# Reading a minibinder interface, change by change

The target is a DUF3055 family protein from Bacillaceae.

Target sequence: MEILLEEREDQTVHYYCIATDYYRYDISIIYSNLFCGKAMVISIQTGKMVLMCKEDIENEEYWLGRLGINTIDVPVCRDFLLTVLDQKQFANQY

Starting binder: DERRDVLSEEVIEAIGRLAFEASLALRSSGAPSVTREVTLGDLRIRVTLDRDGELDIRILRIRPQ

Co-folded model of the target and the binder:
């Protein structure tokens, strides 16, 4: 038995609630240095997750089904993801 | 040093799932920390999250190299 990798980091799990006129989406987002510039986006409702960055938002097939996002709410959820994945990119204020 | 070669997409997804599960368990528990792990092939992936927000991620080989 041998240790191949150990990473210790200060992280919190971020929780968001997106309530539209139609549905409610509870989304958790996890950041880690090990995710190579992406974030783990998790739907509480579906229990499924997708590893994505800002560029992946354009590929809606990649995240809509896994996050359980209804077609009517795509514009709202797209704007949400664009905001939070952009904020993560600037979290340290260089 | 090629140790980051262990970070396949499967491993990264497992880390995220364990971290999420640990966060949920910590919220419902009075314990000072929560550890979750999974075995993936010859790897054991272990994630510990404590109440201070420190995340410890370890990837172990479970058989001699």
């Amino acid at each position: 038995m041998e240790i191949l990798l150990e990473e210790r980091e200060d992280q919190t799990v971020h929780y968001y609630c997106i309530a539209t006129d139609y549905y409610r989406y509870d989304i958790s987002i996890i950041y880690s240095n090990l995710f190579c510039g992406k974030a783990m986006v998790i739907s509480i409702q579906t229990g499924k997750m997708v590893l994505m960055c800002k560029e992946d938002i354009e590929n809606e097939e990649y995240w809509l089904g896994r996050l359980g996002i209804n077609t009517i709410d795509v514009p709202v959820c797209r704007d949400f993801l664009l905001t939070v994945l952009d904020q993560k990119q600037f979290a340290n204020q260089y | 040093d090629e140790r980051r070669d262990v970070l396949s997409e499967e491993v990264i997804e497992a880390i995220g799932r364990l971290a999420f599960e640990a966060s949920l368990a910590l919220r419902s528990s009075g314990a000072p920390s929560v550890t979750r792990e999974v075995t993936l092939g010859d790897l054991r992936i272990r994630v510990t999250l404590d109440r201070d927000g420190e995340l410890d991620i370890r990837i172990l080989r479970i058989r001699p190299q």

All structures and outcomes here are computed rather than measured, reflecting how a structure prediction model judges each mutant's interface.

## 1. Arg4Ala

The starting binder is our working design. The model cannot place it reliably on the target, so Arg4, in its first helix, has no assignable partner. With Arg4Ala, would the complex be more or less stable?

Prediction: About equally stable. Trimming away this positive side chain leaves the placement unsettled.

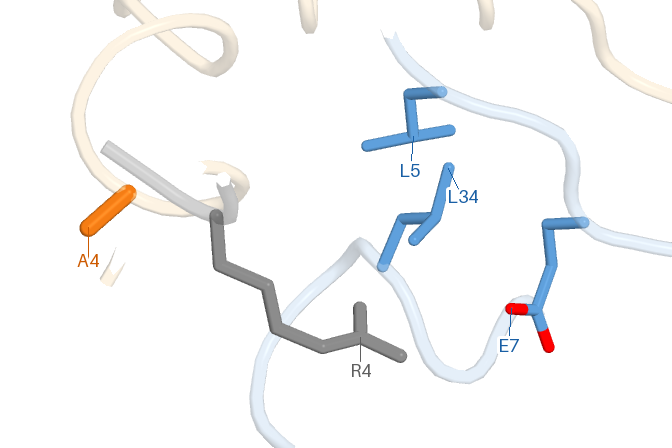
Arg4Ala, with the old side chain gray, the new one orange, and target Leu5, Glu7 and Leu34 blue. Only one of the repeated predictions is pictured each time, with dashes for its possible hydrogen bonds; the text counts only contacts that most of the models share.

## 2. Arg4His/Ile57Met

This mutant also alters Ile57 in the binder's third strand, likewise without known contacts. Would Arg4His/Ile57Met be a gain or a loss for binding?

Prediction: Neither one. Methionine keeps position 57 hydrophobic, and no definite interface emerges.

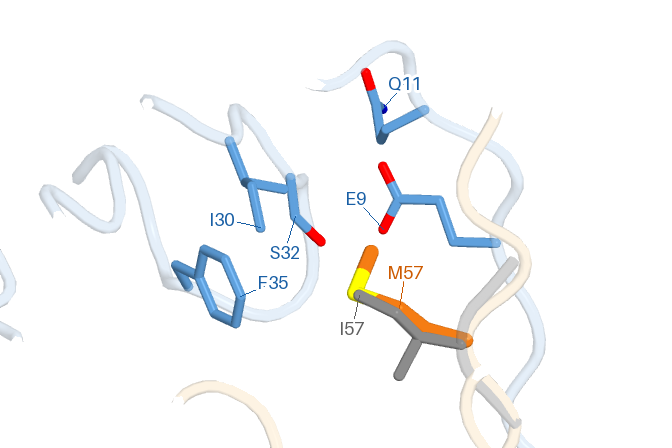
Ile57Met, superimposed near target Glu9, Gln11 and Phe35.

## 3. Arg17Trp

Arg17 sits in the binder's second helix, its partners undefined. Does Arg17Trp make a worse binder than the working design?

Prediction: No, it binds about the same. A large aromatic ring here is not enough to settle the docking.

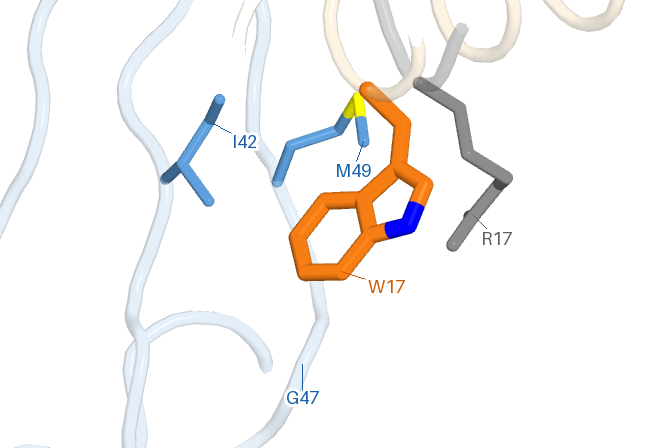
Arg17Trp beside target Ile42, Gly47 and Met49.

## 4. Phe20Leu/Arg58Glu/Ile59Tyr

The binder's second helix loses a ring, while its third strand takes a charge reversal and a tyrosine. Is Phe20Leu/Arg58Glu/Ile59Tyr a tighter or a looser binder?

Prediction: Neither; expected affinity is about that of the working design. Without trustworthy contacts, we cannot tell harmless changes from ones that cancel.

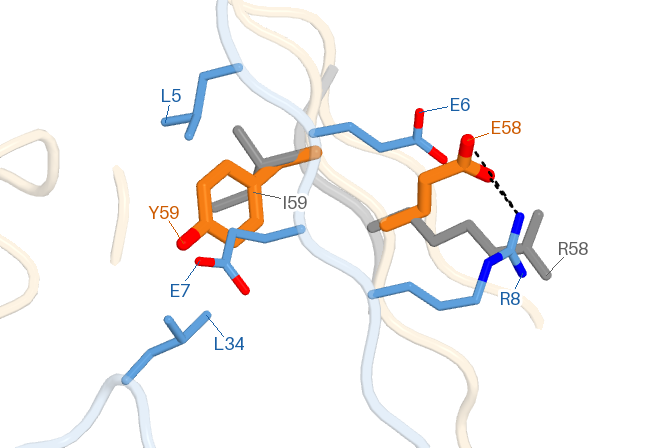
Ile59Tyr and Arg58Glu, superimposed near target Leu5, Glu6 and Arg8.

## 5. Gly16Tyr/Ile59Glu/Leu60Phe

Gly16 belongs to the binder's second helix, Ile59 and Leu60 to its third strand. What's the binding verdict on Gly16Tyr/Ile59Glu/Leu60Phe?

Prediction: Unfavorable, with weaker binding. Added bulk or the new charge could be responsible, but there is no dependable geometry to decide.

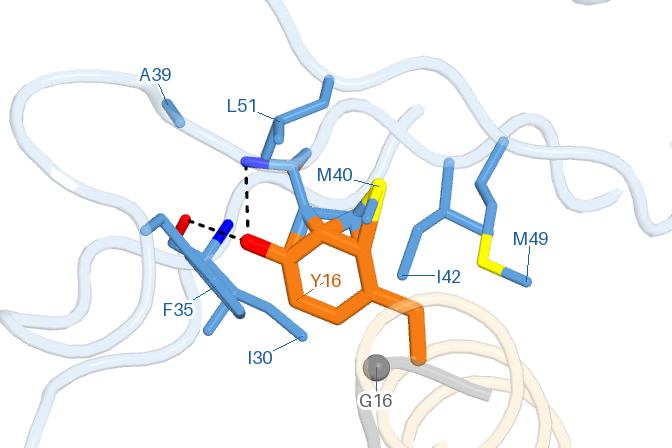
Gly16Tyr among target Ile30, Phe35, Met40 and Ile42.

## 6. Ile15Val/Glu54Asn/Leu55Pro

These changes fall in the binder's second helix, a loop and the third strand, respectively. After Ile15Val/Glu54Asn/Leu55Pro, how well does it bind?

Prediction: Probably less well than before. Contacts remain unknown, though proline is a reasonable suspect because it lacks the backbone NH that strands use for pairing.

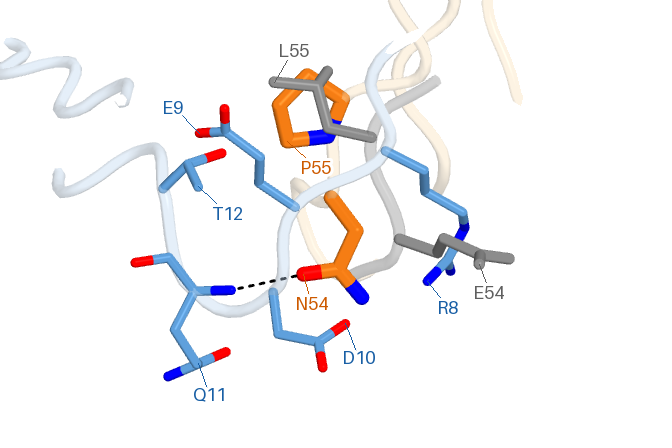
Leu55Pro and Glu54Asn near target Glu9, Asp10 and Gln11.

## 7. Arg27Trp/Asp56Asn

The binder loses a positive charge from its second helix and a negative one from its third strand. Would Arg27Trp/Asp56Asn make the complex more or less stable?

Prediction: About equally stable. Where the binder sits is still uncertain.

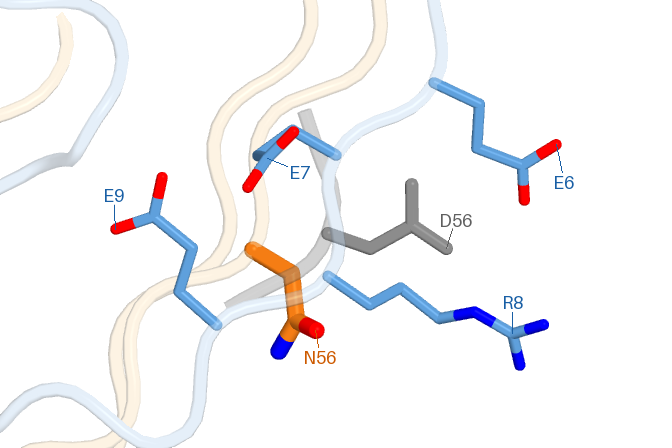
Asp56Asn alongside target Glu6, Glu7, Arg8 and Glu9.

## 8. Glu13Leu/Ile15Asn

In the binder's second helix, one position turns hydrophobic and another polar. Would Glu13Leu/Ile15Asn be a gain or a loss for binding?

Prediction: A loss. No reliable contacts explain it, although asparagine suits helices poorly and may unsettle this one.

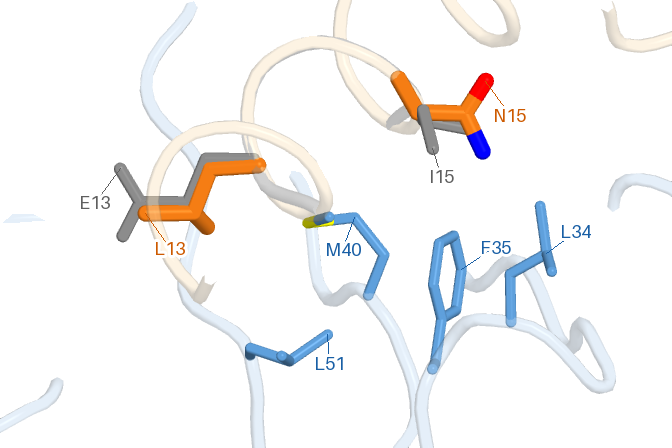
Glu13Leu and Ile15Asn with target Leu34, Phe35, Met40 and Leu51.

## 9. Ile57Gln

A polar amide replaces a hydrophobic side chain in the binder's third strand. Is binding worse after Ile57Gln?

Prediction: No, it is about the same. The docking stays unresolved, and the starting sequence remains the working design.

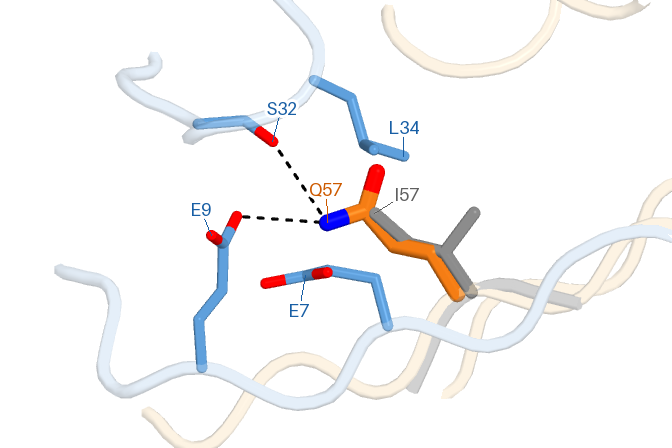
Ile57Gln near target Glu7, Glu9, Ser32 and Leu34.

## 10. Leu60Val

Binder Leu60, also without defined partners, lies farther along that strand. Is the Leu60Val mutant a tighter or a looser binder?

Prediction: Tighter, and it becomes the working design. Val60 rests against target Met1 and Ile3, and the third strand now pairs, backbone to backbone, with the target's N-terminal stretch. Valine branches at its beta carbon and favors extended backbones, which may steady this pairing.

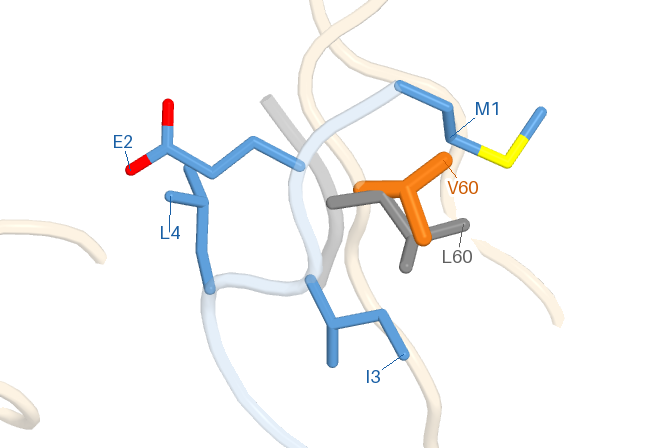
Leu60Val beside target Met1, Glu2, Ile3 and Leu4.

## 11. Ile59Thr

Binder Ile59 makes backbone hydrogen bonds with target Leu4 and Leu5 and leans on Leu5. What's the verdict on Ile59Thr?

Prediction: Strongly unfavorable, with far weaker binding. The defined placement is lost. Threonine is also beta-branched, so the likely cost is exchanging hydrophobic surface for a hydroxyl beside a leucine.

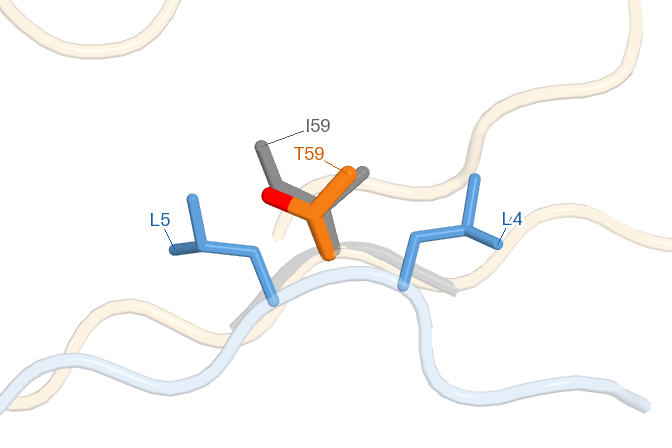
Ile59Thr, superimposed beside target Leu4 and Leu5.

## 12. Arg58His/Gln65Asn

Binder Arg58 lies against target Ile3, while the terminal Gln65 has no lasting partner. With Arg58His/Gln65Asn, would the complex be more or less stable?

Prediction: Less stable. The model no longer settles on a placement. Position 58 is the likelier cause, being the one in contact.

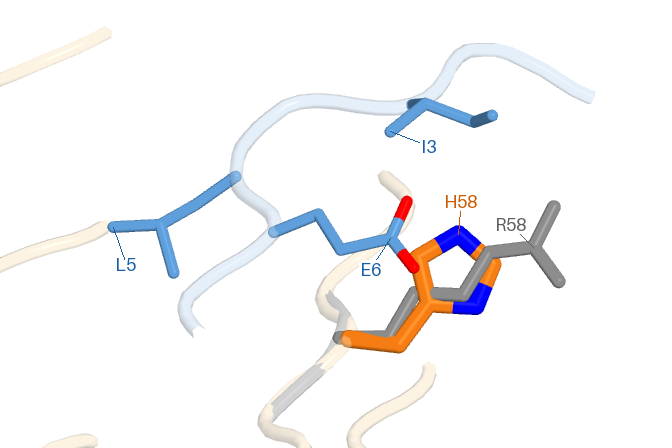
Arg58His from the double mutant, superimposed near target Ile3, Leu5 and Glu6.

## 13. Arg58His

Now only binder Arg58, the neighbor of target Ile3, changes. Would Arg58His alone be a gain or a loss?

Prediction: A loss, again with uncertain docking, so the change at 65 is not needed for the decline. In this arrangement, histidine may be too short to replace arginine's long carbon chain against the isoleucine.

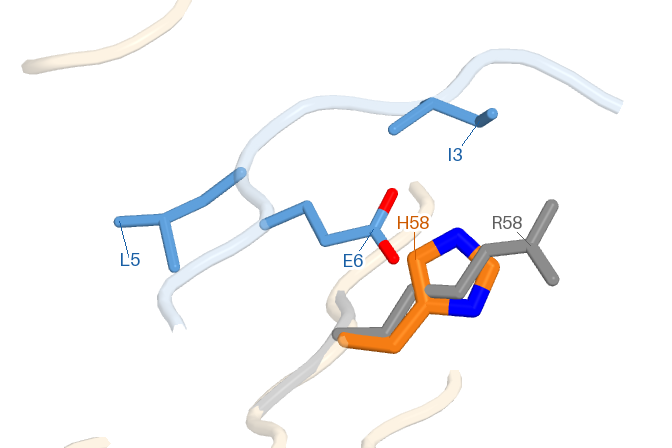
Arg58His alone, superimposed near target Ile3, Leu5 and Glu6.

## 14. Arg3Asn/Leu49Thr/Leu55Tyr

In the binder, first-helix Arg3 has no persistent contact and second-strand Leu49 touches target Val13. Leu55 pairs with the backbone of target Glu9 and meets Gln11. Does Arg3Asn/Leu49Thr/Leu55Tyr make a worse binder?

Prediction: Yes, it binds worse. Asn3 grazes target Leu4 and Leu5, Tyr55 keeps the old contacts and reaches Val13, and Thr49 lets go. Losing Leu49's hydrophobic bulk may outweigh the additions, but no mutant isolates it.

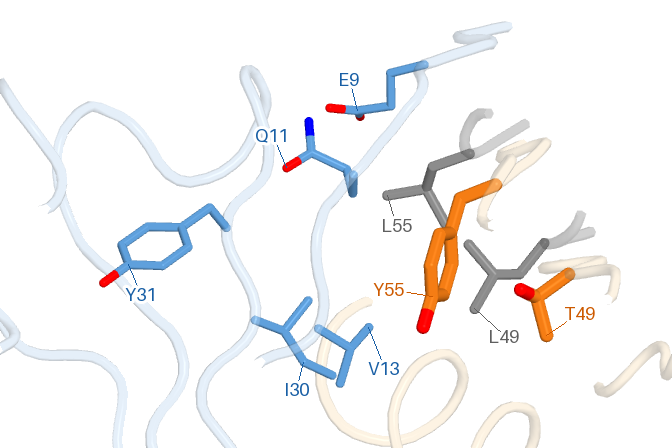
Leu55Tyr and Leu49Thr with target Glu9, Gln11 and Val13.

## 15. Leu7Ile/Arg61Leu

Leu7, in a binder loop, nestles against target Leu5 and Leu34. Third-strand Arg61 bonds to the backbone of target Glu2 and touches Leu4. Is Leu7Ile/Arg61Leu tighter or looser?

Prediction: Looser, with no dependable placement. Both replacements are hydrophobic, which suggests that shape or charge also matters at one or both sites.

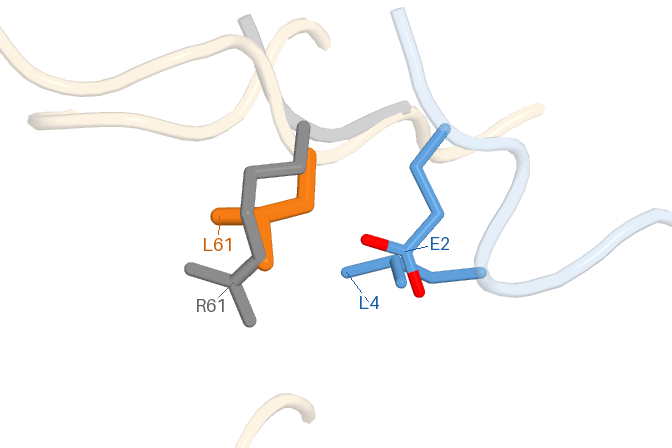
Arg61Leu, superimposed beside target Glu2 and Leu4.

## 16. Asp56Gly/Ile57Pro

Binder Asp56 forms a salt bridge with target Arg8 but sits near the like-charged Glu6. Binder Ile57 pairs with the backbone of target Glu7 and contacts Leu34. What's the verdict on Asp56Gly/Ile57Pro?

Prediction: Unfavorable, with weaker binding. The docking becomes uncertain, plausibly because flexible glycine beside proline disrupts strand pairing while also removing the salt bridge.

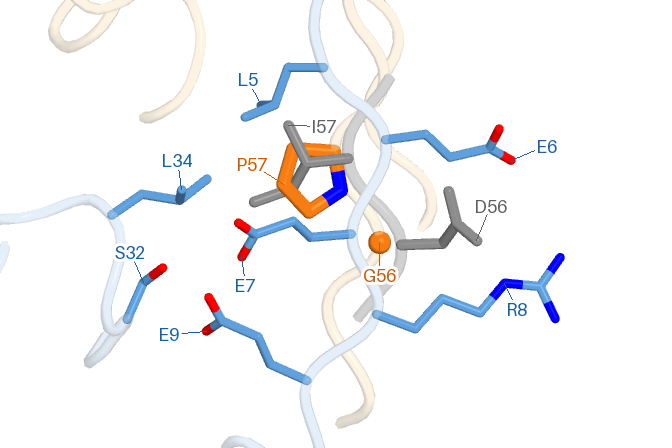
Ile57Pro and Asp56Gly near target Glu6, Glu7, Arg8 and Leu34.

## 17. Glu13Met/Ala19Lys/Arg58His

On the binder's second helix, Glu13 only brushes target Met40, Met49 and Arg66, and Ala19 touches target Ile30. Binder Arg58 still meets target Ile3. After Glu13Met/Ala19Lys/Arg58His, how well does it bind?

Prediction: Probably better than before, and all three changes join Leu60Val in the working design.

Met13 settles against target Met40 and Met49, a hydrophobic patch that should suit it better than glutamate. Lys19 keeps the Ile30 contact, forms a salt bridge with target Glu9, and hydrogen-bonds to Gln11 and the Tyr31 backbone. His58 lies against target Glu6.

Elsewhere, binder Ile12 and Phe20 gain target Leu51 and Ile30, respectively, while binder Ile15 and Arg27 lose Phe35 and Tyr15. Since Arg58His alone is unfavorable, the helix changes probably supply the benefit, though their shares are unknown.

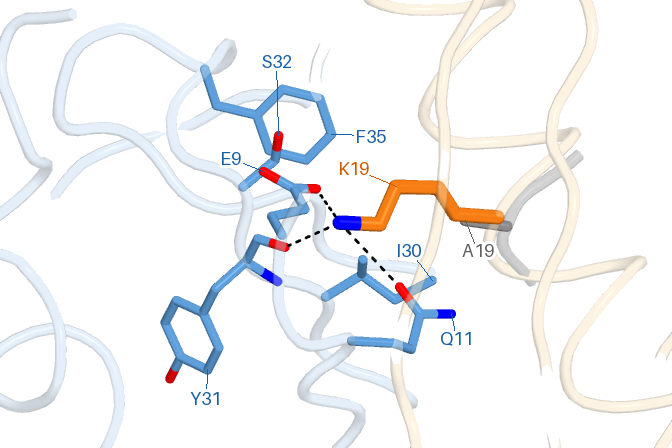
Ala19Lys among target Glu9, Gln11, Ile30, Tyr31 and Ser32.

## 18. Glu2Ala/Ile57Ser

Glu2, in the binder's first helix, has no regular partner. Binder Ile57 touches target Leu5 and Leu34 and pairs with the Glu7 backbone. With Glu2Ala/Ile57Ser, would the complex be more or less stable?

Prediction: Far more stable, and both changes are kept. Ala2 still has no regular partner, while Ser57 hydrogen-bonds to target Arg8.

The binder also shifts, and its strand pairing slides by three residues: Val60 now takes over target Glu7 and Leu34. Binder Ile15, Ser23 and Leu24 gain target Leu34, Val13 and Tyr15, respectively, while Lys19 gives up its backbone bonds to Gln11 and Tyr31.

A small polar residue at 57 may favor this new register. Polarity alone may not suffice, since glutamine makes no difference in the starting design, and a contribution from Glu2Ala cannot be excluded.

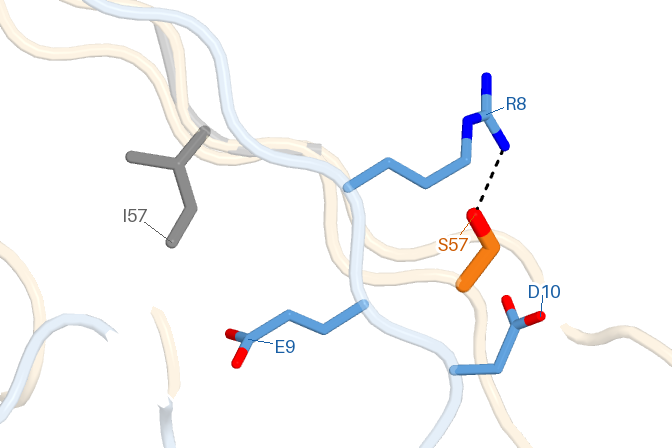
Ile57Ser, superimposed near target Arg8, Glu9 and Asp10.

## What the target wants

The best design overall is Glu2Ala/Glu13Met/Ala19Lys/Ile57Ser/Arg58His/Leu60Val. It is predicted to bind far better than the start, with a confidently modelled interface.

Final binder: DARRDVLSEEVIMAIGRLKFEASLALRSSGAPSVTREVTLGDLRIRVTLDRDGELDSHIVRIRPQ

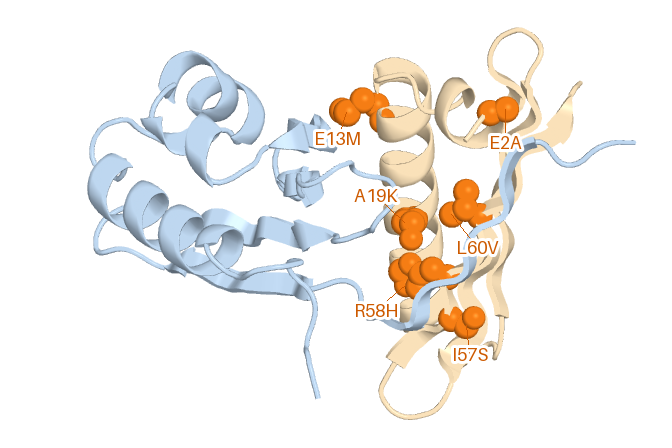
The final complex, with the target pale blue, the binder pale orange, and side chains that differ from the start as orange spheres.

The predictions favor a binder strand that extends the target's sheet. Binder residues 56, 58, 60 and 62 pair with the backbones of target Gln11, Glu9, Glu7 and the Leu4–Leu5 segment. Branched hydrophobic side chains suit 60 and 62, against target Leu34 and Leu5. Serine at 57 reaches target Arg8, and arginine at 61 complements target Glu6. Binder Val6 and Leu7 add further cover over target Leu5.

They also favor a helix laid across the target's hydrophobic face: binder Ile12 on Phe35 and Leu51, Met13 on Met40 and Met49, Ile15 on Leu34, Phe20 on Ile42 and Ile44, and Leu24 on Tyr15. A positive side chain at binder position 19 meets target Glu9. Many of these preferences are read from the final model and are not tested singly.

The predictions argue against proline in the pairing strand and against polar replacements at binder positions 15, 49 and 59, although only Ile59Thr is tested alone, and all are tested before the strand shifts. That context matters: Arg58His is unfavorable by itself, yet it belongs to the best design.